User: The target is an HTH arsR-type domain-containing protein.

Target sequence: MNAMDVALICKALGDANRLEIVQMLSDGEKCGCKLLERFEITQPTLSHHMKILVGCGLVNDRKEGKWHHYSLNCETLMNYKHFIESLTCLGCGDGDCCK

Starting nanobody, numbered sequentially: QVQLVESGGGLVQAGGSLRLSCAASGRTFDIAAMGWFRQAPGKEREIVGAIISVDSKTYYADSVRGRVTISRDYAQNTVYLQMNSLKPEDTAVYYCAAIDLERGISGWEEEEFAYWGQGTQVTVSS

The two are predicted to dock like this:
Amino acid sequence: MNAMDVALICKALGDANRLEIVQMLSDGEKCGCKLLERFEITQPTLSHHMKILVGCGLVNDRKEGKWHHYSLNCETLMNYKHFIESLTCLGCGDGDCCK
Amino acid sequence: QVQLVESGGGLVQAGGSLRLSCAASGRTFDIAAMGWFRQAPGKEREIVGAIISVDSKTYYADSVRGRVTISRDYAQNTVYLQMNSLKPEDTAVYYCAAIDLERGISGWEEEEFAYWGQGTQVTVSS
């Protein structure tokens, strides 16, 4: 997973509702109706958020007739977390680093 | 402003193979997916398949499943369509298209694709 992929995911997670949706999916697959019960948002607004989460690769959309069942893409999430963990602060120390 | 340029089209005999390429340039960092559409004379444009940028998951239309493969080269921002066992009914103009993250991915409908190439002709003779 490269920085361009990670940037796409960061853009998708740059919304409080989408962050909460990802948290809700952490314990298993859920239908859109279940997600909608948790939020004070309209169905079109939820659909928009889910399209973005699917588009960045964090969420899988399993269609069953007109039903949408959403789950986390665990491999994508793990790779994203690994990239973020590799970002370390080694400090500049005392001296002329970026002061 | 993404520009998409297709190449690799041409004339091929039935049963043959062809590989199309689509190079993306410009502001490509917001592309969520790239895909291929085709339009035969007198017919509506239809999806062939697509690939998601981050997880490389692919989608294929039923009409071509098993005969095509979509792959990508991250370093070149290029997507390929490998077509095998070509039939005269595969004759069409093939278009590369891309989905912007702000649109998101839902059902692979033509309206989800924000950017389009000019198309490349594929002709399958028998």
């Amino acid at each position: 997973m490269n920085a361009m992929d990670v940037a796409l995911i960061c853009k998708a997670l740059g919304d409080a509702n989408r962050l909460e949706i990802v948290q809700m999916l952490s314990d298993g697959e859920k239908c859109g109706c279940k997600l909608l019960e948790r939020f004070e948002i309209t169905q079109p607004t939820l659909s928009h958020h889910m399209k973005i989460l699917v588009g960045c690769g964090l969420v899988n959309d399993r269609k069953e007739g007109k039903w949408h069942h959403y789950s986390l893409n665990c491999e994508t999430l793990m790779n994203y977390k690994h990239f973020i963990e590799s970002l370390t602060c080694l400090g500049c120390g005392d001296g002329d680093c970026c002061k | 402003q993404v520009q998409l340029v297709e190449s690799g089209g041409g004339l091929v005999q039935a049963g043959g193979s062809l590989r199309l390429s689509c190079a993306a340039s410009g502001r490509t960092f917001d592309i969520a997916a790239m895909g291929w559409f085709r339009q035969a004379p007198g017919k509506e444009r239809e999806i062939v398949g697509a690939i998601i940028s981050v997880d490389s998951k692919t989608y294929y239309a039923d009409s071509v499943r098993g005969r095509v493969t979509i792959s990508r080269d991250y370093a070149q921002n290029t997507v390929y369509l490998q077509m095998n066992s070509l039939k005269p009914e595969d004759t069409a103009v093939y278009y590369c298209a891309a989905i912007d993250l702000e649109r998101g991915i839902s059902g692979w409908e033509e309206e989800e694709f924000a950017y389009w190439g000019q198309g490349t002709q594929v002709t399958v003779s028998s």

Model: Every structure and binding call here is computed, and none is measured.

User: The first candidate is p.Phe29Ser in CDR1, where phenylalanine grazes target Met4, Leu8 and Lys11. Does it favour or disfavour binding?

Model: It is predicted to do neither. Serine hydrogen-bonds to target Lys11, perhaps offsetting the light contacts of the ring. The starting design remains the parent.

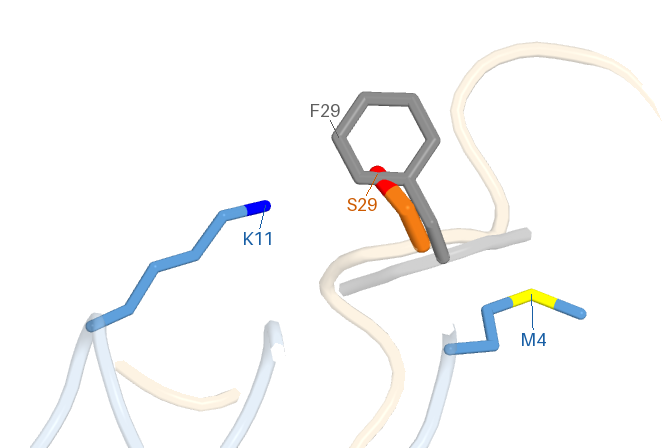
Substitution p.Phe29Ser beside target Met4 and Lys11, with the old side chain gray, the new one orange and target residues blue. Dashes in these pictures mark polar contacts in a single prediction; the text counts only contacts that most of the models share.

User: In CDR2, Ser53 brushes target Asp5, and Val54 rests against target Asp5, Leu8 and Cys56. Is p.Ser53Arg with p.Val54Tyr deleterious?

Model: Yes, severely so in the prediction, and the pair is dropped. No reliable docking emerges. Both side chains grow, so crowding is plausible, but this candidate cannot show which is responsible.

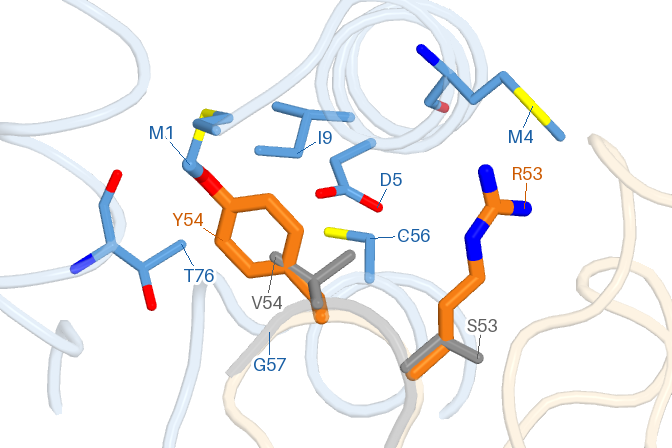
Substitutions p.Ser53Arg and p.Val54Tyr near target Met4, Asp5 and Cys56.

User: Ala32 in CDR1 sits against target Gly55. Is binding better after p.Ala32Ile, or not?

Model: No, it is predicted to be worse, and the pose becomes uncertain. Glycine has no side chain, so alanine probably lies close to the helix backbone, with little room for a branched replacement.

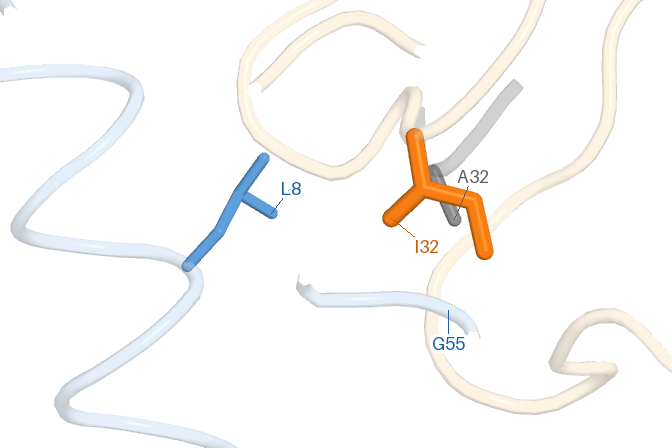
Substitution p.Ala32Ile with target Leu8 and Gly55.

User: Thr28 in CDR1 skims target Met4, and Gly104 in CDR3 skims target Lys51 and Ile52. Would p.Thr28Gly with p.Gly104Thr be worth keeping?

Model: No, predicted binding declines sharply, with no dependable pose. Threonine might crowd the target helix, or glycine might loosen CDR1, but the two effects cannot be separated.

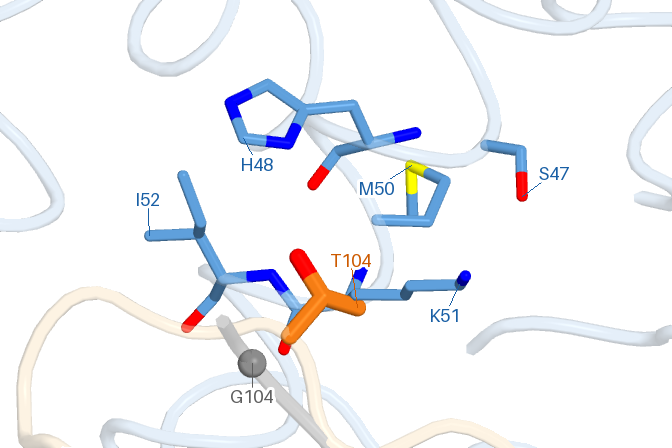
Substitution p.Gly104Thr, overlaid on the parent's pose, near target His48, Lys51 and Ile52.

User: Ile105 in CDR3 forms a backbone-to-backbone hydrogen bond with target Lys51 and lies against target Val54 and Gly55. How does p.Ile105Tyr compare with the parent?

Model: It is expected to bind far worse, and its placement is unresolved. The long aromatic side chain probably cannot reproduce isoleucine's fit while keeping the backbones paired.

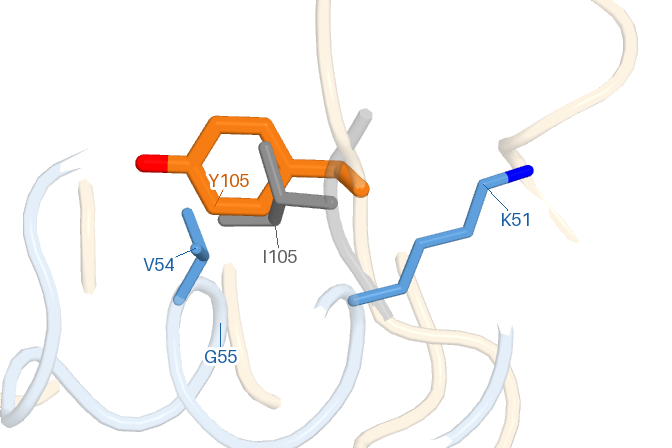
Substitution p.Ile105Tyr with target Lys51, Val54 and Gly55.

User: Back to the binder's Val54, against target Asp5, Leu8 and Cys56. Is binding enhanced by p.Val54Lys alone?

Model: No, it is greatly diminished in the model, which finds no convincing pose. Although target Asp5 offers an opposite charge, this spot seems to suit a compact hydrophobic group, and neither lysine nor tyrosine is one.

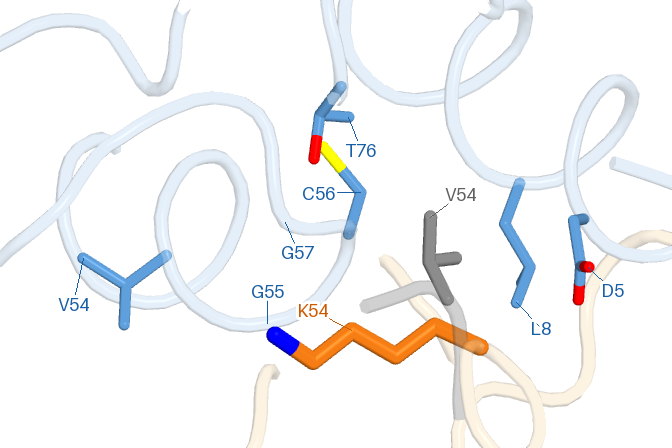
Substitution p.Val54Lys near target Asp5, Leu8 and Cys56.

User: Does p.Ile105Pro favour or disfavour binding, given isoleucine's backbone bond to target Lys51 and its contact with target Val54 and Gly55?

Model: It disfavours predicted binding, though less than tyrosine does. The pose is again uncertain. Proline restricts the backbone and lacks an amide hydrogen, so both replacements may upset the same close fit in different ways.

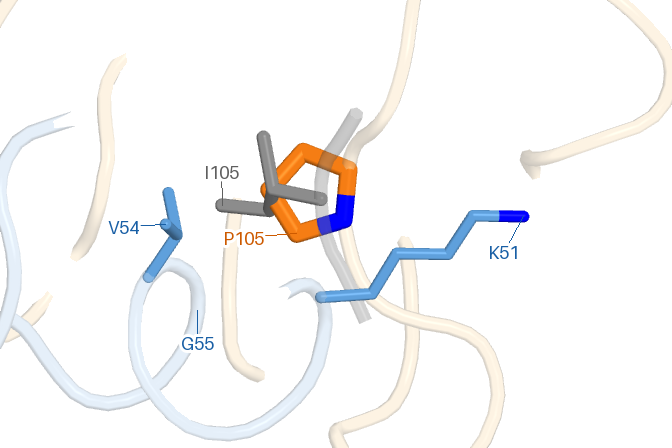
Substitution p.Ile105Pro with target Lys51, Val54 and Gly55.

User: Gly107 in CDR3 only just reaches target Lys63. Is p.Gly107Asp deleterious?

Model: No, it is predicted to be advantageous. Aspartate forms a salt bridge with target Lys63, and adding a charge pair where glycine offered no side chain likely explains the gain. This candidate becomes the parent.

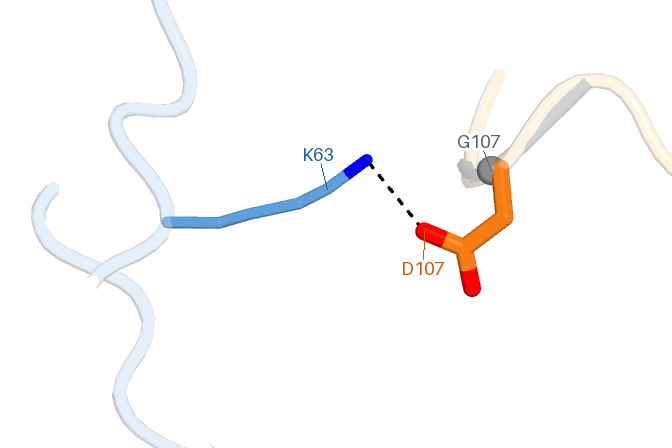
Substitution p.Gly107Asp with target Lys63.

User: In this parent, Phe29 leans on target Met4. Is binding better after p.Phe29Val?

Model: No, the prediction is about unchanged, so phenylalanine stays. Valine only brushes target Met4 and Leu8, suggesting that the ring's contact contributes little.

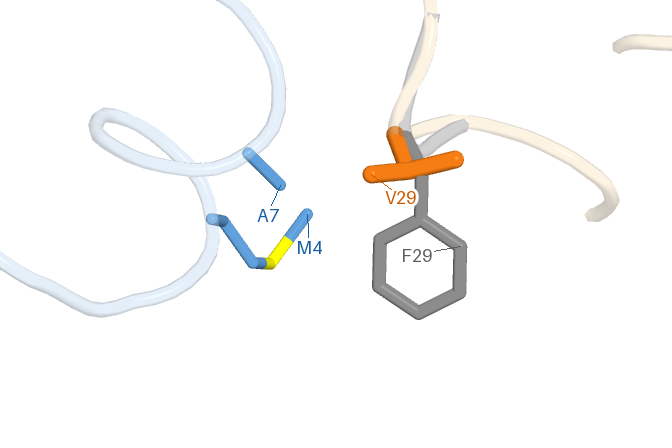
Substitution p.Phe29Val with target Met4 and Ala7.

User: Would p.Ser53Arg be worth keeping on its own, replacing serine's faint contact with target Asp5?

Model: Yes, predicted binding improves, and this becomes the parent. Arginine makes a salt bridge with target Asp5, hydrogen-bonds to the backbone of target Met4 and lies along target Leu8. Its long stem and charged tip appear to suit this mixed surface.

The binder's Val54 loses contact with target Leu8, while its Tyr74 gains a hydrogen bond to the backbone of target Asn2. The result points to tyrosine as the problem in the earlier pair, although the parent differs.

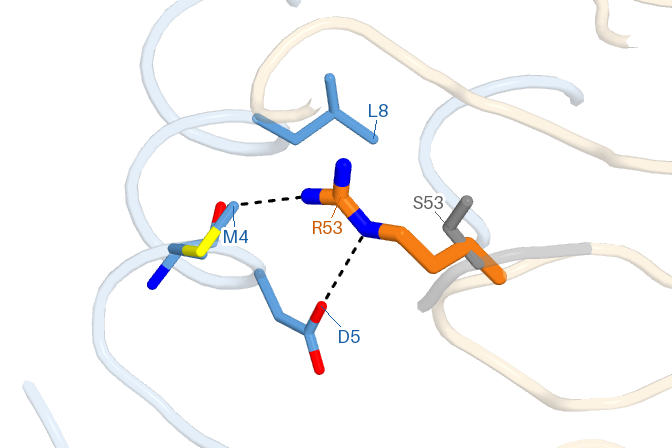
Substitution p.Ser53Arg with target Met4, Asp5 and Leu8.

User: The binder's Ile52 in CDR2 grazes target Val54 and Gly55, and its own Val54 now rests on target Asp5 and Cys56. How does p.Ile52Phe with p.Val54Tyr compare with the parent?

Model: It is modelled as binding far worse and is discarded. Phenylalanine only skims target Val54, and tyrosine settles against target Cys56 and Gly57. The hydrogen bonds from binder Asp55 to target Asn73 and from binder Tyr74 to target Asn2 disappear. Two rings may displace the loop. That fits the other results at position 54, but neither substitution is isolated.

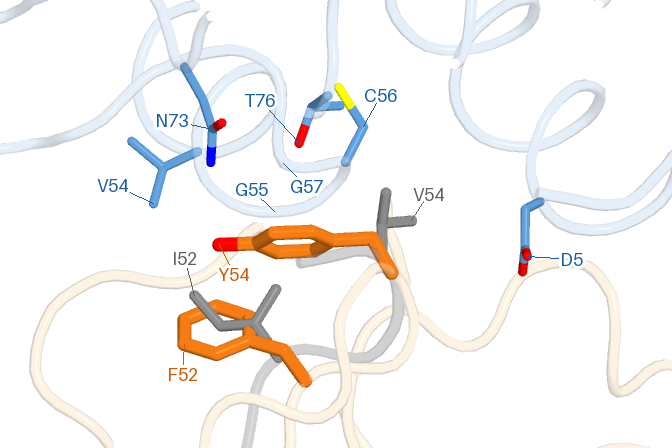
Substitutions p.Ile52Phe and p.Val54Tyr near target Val54, Cys56, Gly57 and Asn73.

User: Binder Ile52 still grazes target Val54 and Gly55, while Ser106 in CDR3 touches target Lys51 and bonds through its backbone to target Lys63. Is binding enhanced by p.Ile52Gln with p.Ser106Gly?

Model: Yes, it is predicted to be enhanced, and both pass into the new parent. Glutamine hydrogen-bonds to the backbone of target Val54. Glycine keeps the bond to target Lys63 but gives up the Lys51 contact. The new hydrogen bond or a more pliable CDR3 could be responsible, so the credit belongs to the pair.

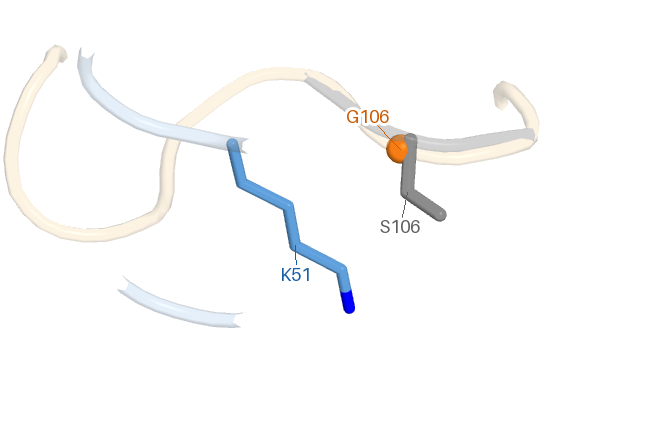
Substitution p.Ser106Gly with target Lys51.

User: Phe29 now lightly touches target Met4 and Leu8. Does p.Phe29Ser favour or disfavour binding in this parent?

Model: Again it is predicted to do neither, and it is not adopted. Serine merely brushes target Met4, Leu8 and Lys11, and binder Asp55 loses its hydrogen bond to target Asn73. Neither that bond nor the ring seems crucial.

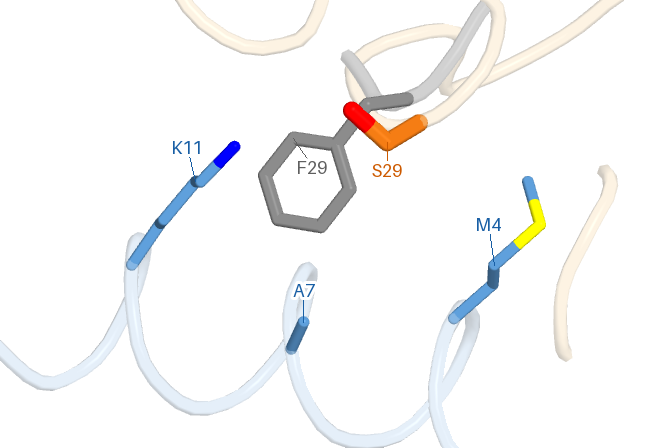
Substitution p.Phe29Ser with target Met4, Ala7 and Lys11.

User: Met34 in CDR1 has no lasting contact with the target. Is p.Met34Ile deleterious?

Model: No, it is computed to be neutral, so methionine stays. Isoleucine makes no stable contact either. This position usually faces the nanobody's core, where another hydrophobic residue can plausibly serve.

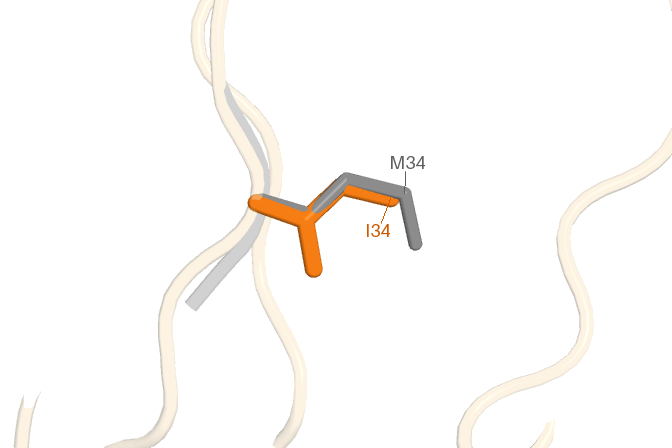
Substitution p.Met34Ile, with no target residue close enough to draw.

User: Asp55 in CDR2 hydrogen-bonds to target Asn73. Is binding better after p.Asp55Thr?

Model: No, it is essentially unchanged in the prediction, and the parent stands. Threonine trades the bond for contact with target Gly57. Either the two interactions are of similar value or neither matters much.

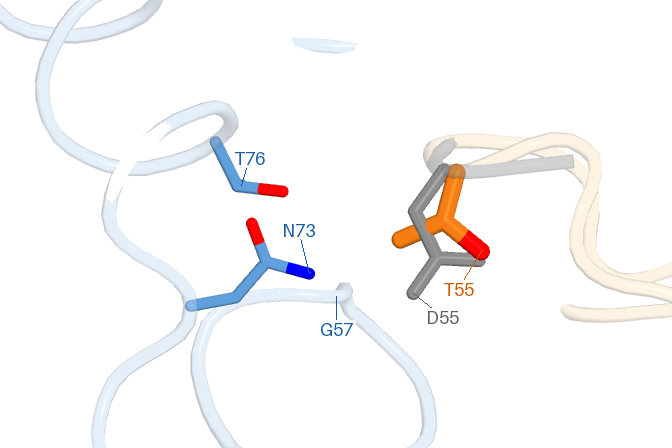
Substitution p.Asp55Thr with target Gly57, Asn73 and Thr76.

User: Arg53 pairs with target Asp5, bonds to the backbone of target Met4 and lies along target Leu8. Would p.Arg53Met be worth keeping?

Model: No, predicted binding declines. Methionine only grazes target Asp5. Binder Val54 regains target Leu8, but binder Asp30 packs less closely with target Lys11 and binder Asp55 loses its bond to target Asn73. Short serine and long methionine both trail arginine, which suggests that the charged, hydrogen-bonding tip matters beyond length alone.

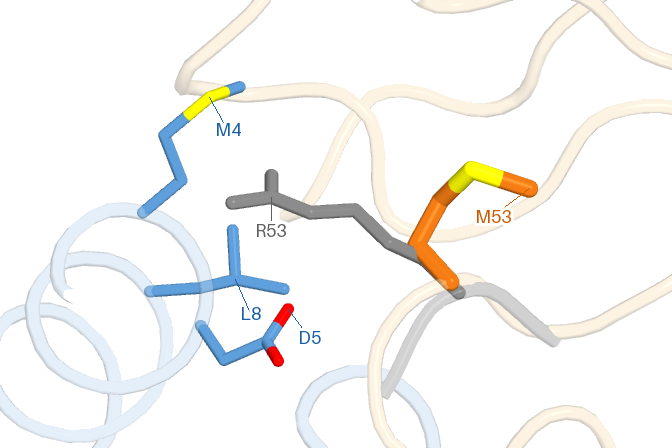
Substitution p.Arg53Met with target Met4, Asp5 and Leu8.

User: With Phe29 still skimming target Met4 and Leu8, how does p.Phe29Ala compare with the parent?

Model: It is expected to bind comparably, so the parent is retained. Alanine makes the same faint contacts. Since serine and valine are tolerated too, this position appears peripheral.

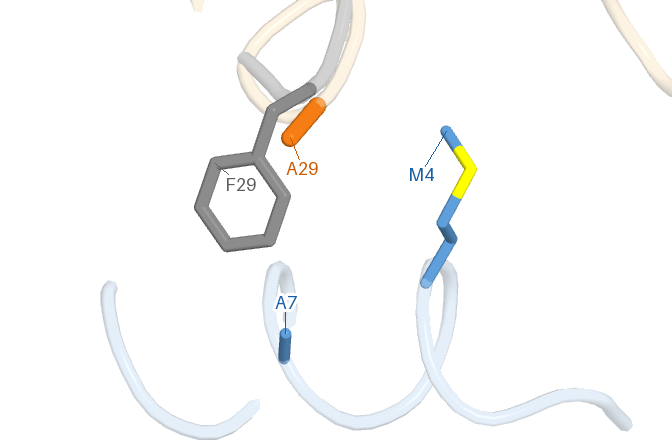
Substitution p.Phe29Ala with target Met4 and Ala7.

User: Glu102 in CDR3 brushes target His48 and Ile52. Is binding enhanced by p.Glu102Ser?

Model: No, predicted binding is essentially unaltered, and glutamate stays. Serine brushes the same residues, while binder Leu101 loses contact with target Lys11. Glutamate has no salt bridge here, which may be why its charge is dispensable.

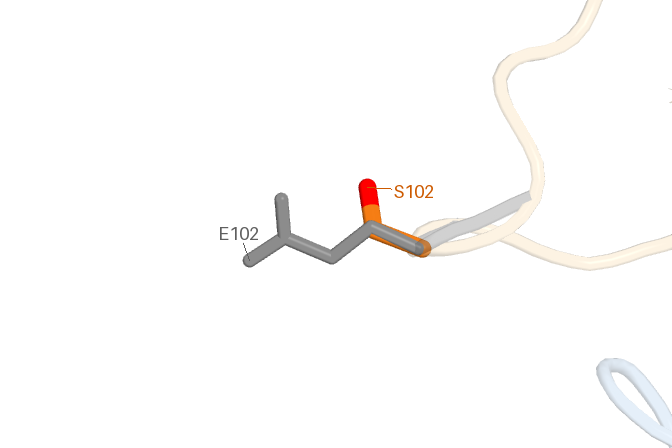
Substitution p.Glu102Ser, with no target residue near enough to show.

User: Which design is best overall?

Model: It is the current parent, carrying p.Ile52Gln, p.Ser53Arg, p.Ser106Gly and p.Gly107Asp. It is predicted to bind far better than the starting design, with a confidently modelled interface.

Final sequence: QVQLVESGGGLVQAGGSLRLSCAASGRTFDIAAMGWFRQAPGKEREIVGAIQRVDSKTYYADSVRGRVTISRDYAQNTVYLQMNSLKPEDTAVYYCAAIDLERGIGDWEEEEFAYWGQGTQVTVSS

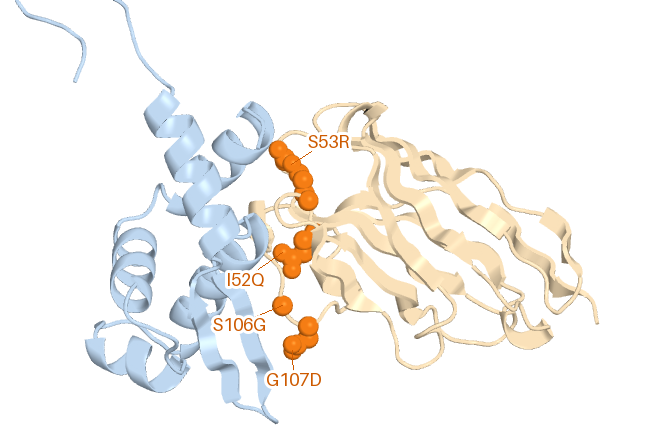
The whole final complex, with the target pale blue, the binder pale orange and side chains that differ from the start as orange spheres.

User: What does this target want from a binder?

Model: The predictions favour a snug nonpolar centre around target Gly55 and Cys56. That means small Ala32, compact Val54 and Ile105 on the binder, the last with its backbone bonded to target Lys51. Binder Leu101 spans target Leu8, Lys11, Ala12, Ile52, Gly55 and Cys56, although no candidate tests it.

Around that centre, they favour matched charges: binder Arg53 for target Asp5 and binder Asp107 for target Lys63. Binder Gln52 and Gly106 are favoured together, hydrogen-bonding to the backbone of target Val54 and to target Lys63, respectively. The salt bridge from binder Asp30 to target Lys11 and the hydrogen bond from binder Lys57 to target Asn60 persist but are untested. Binder positions 29, 34, 55 and 102 tolerate the substitutions tried.

The predictions argue against added bulk at binder positions 32 and 54, tyrosine or proline at 105, losing the charge at 53, and combining glycine at 28 with threonine at 104.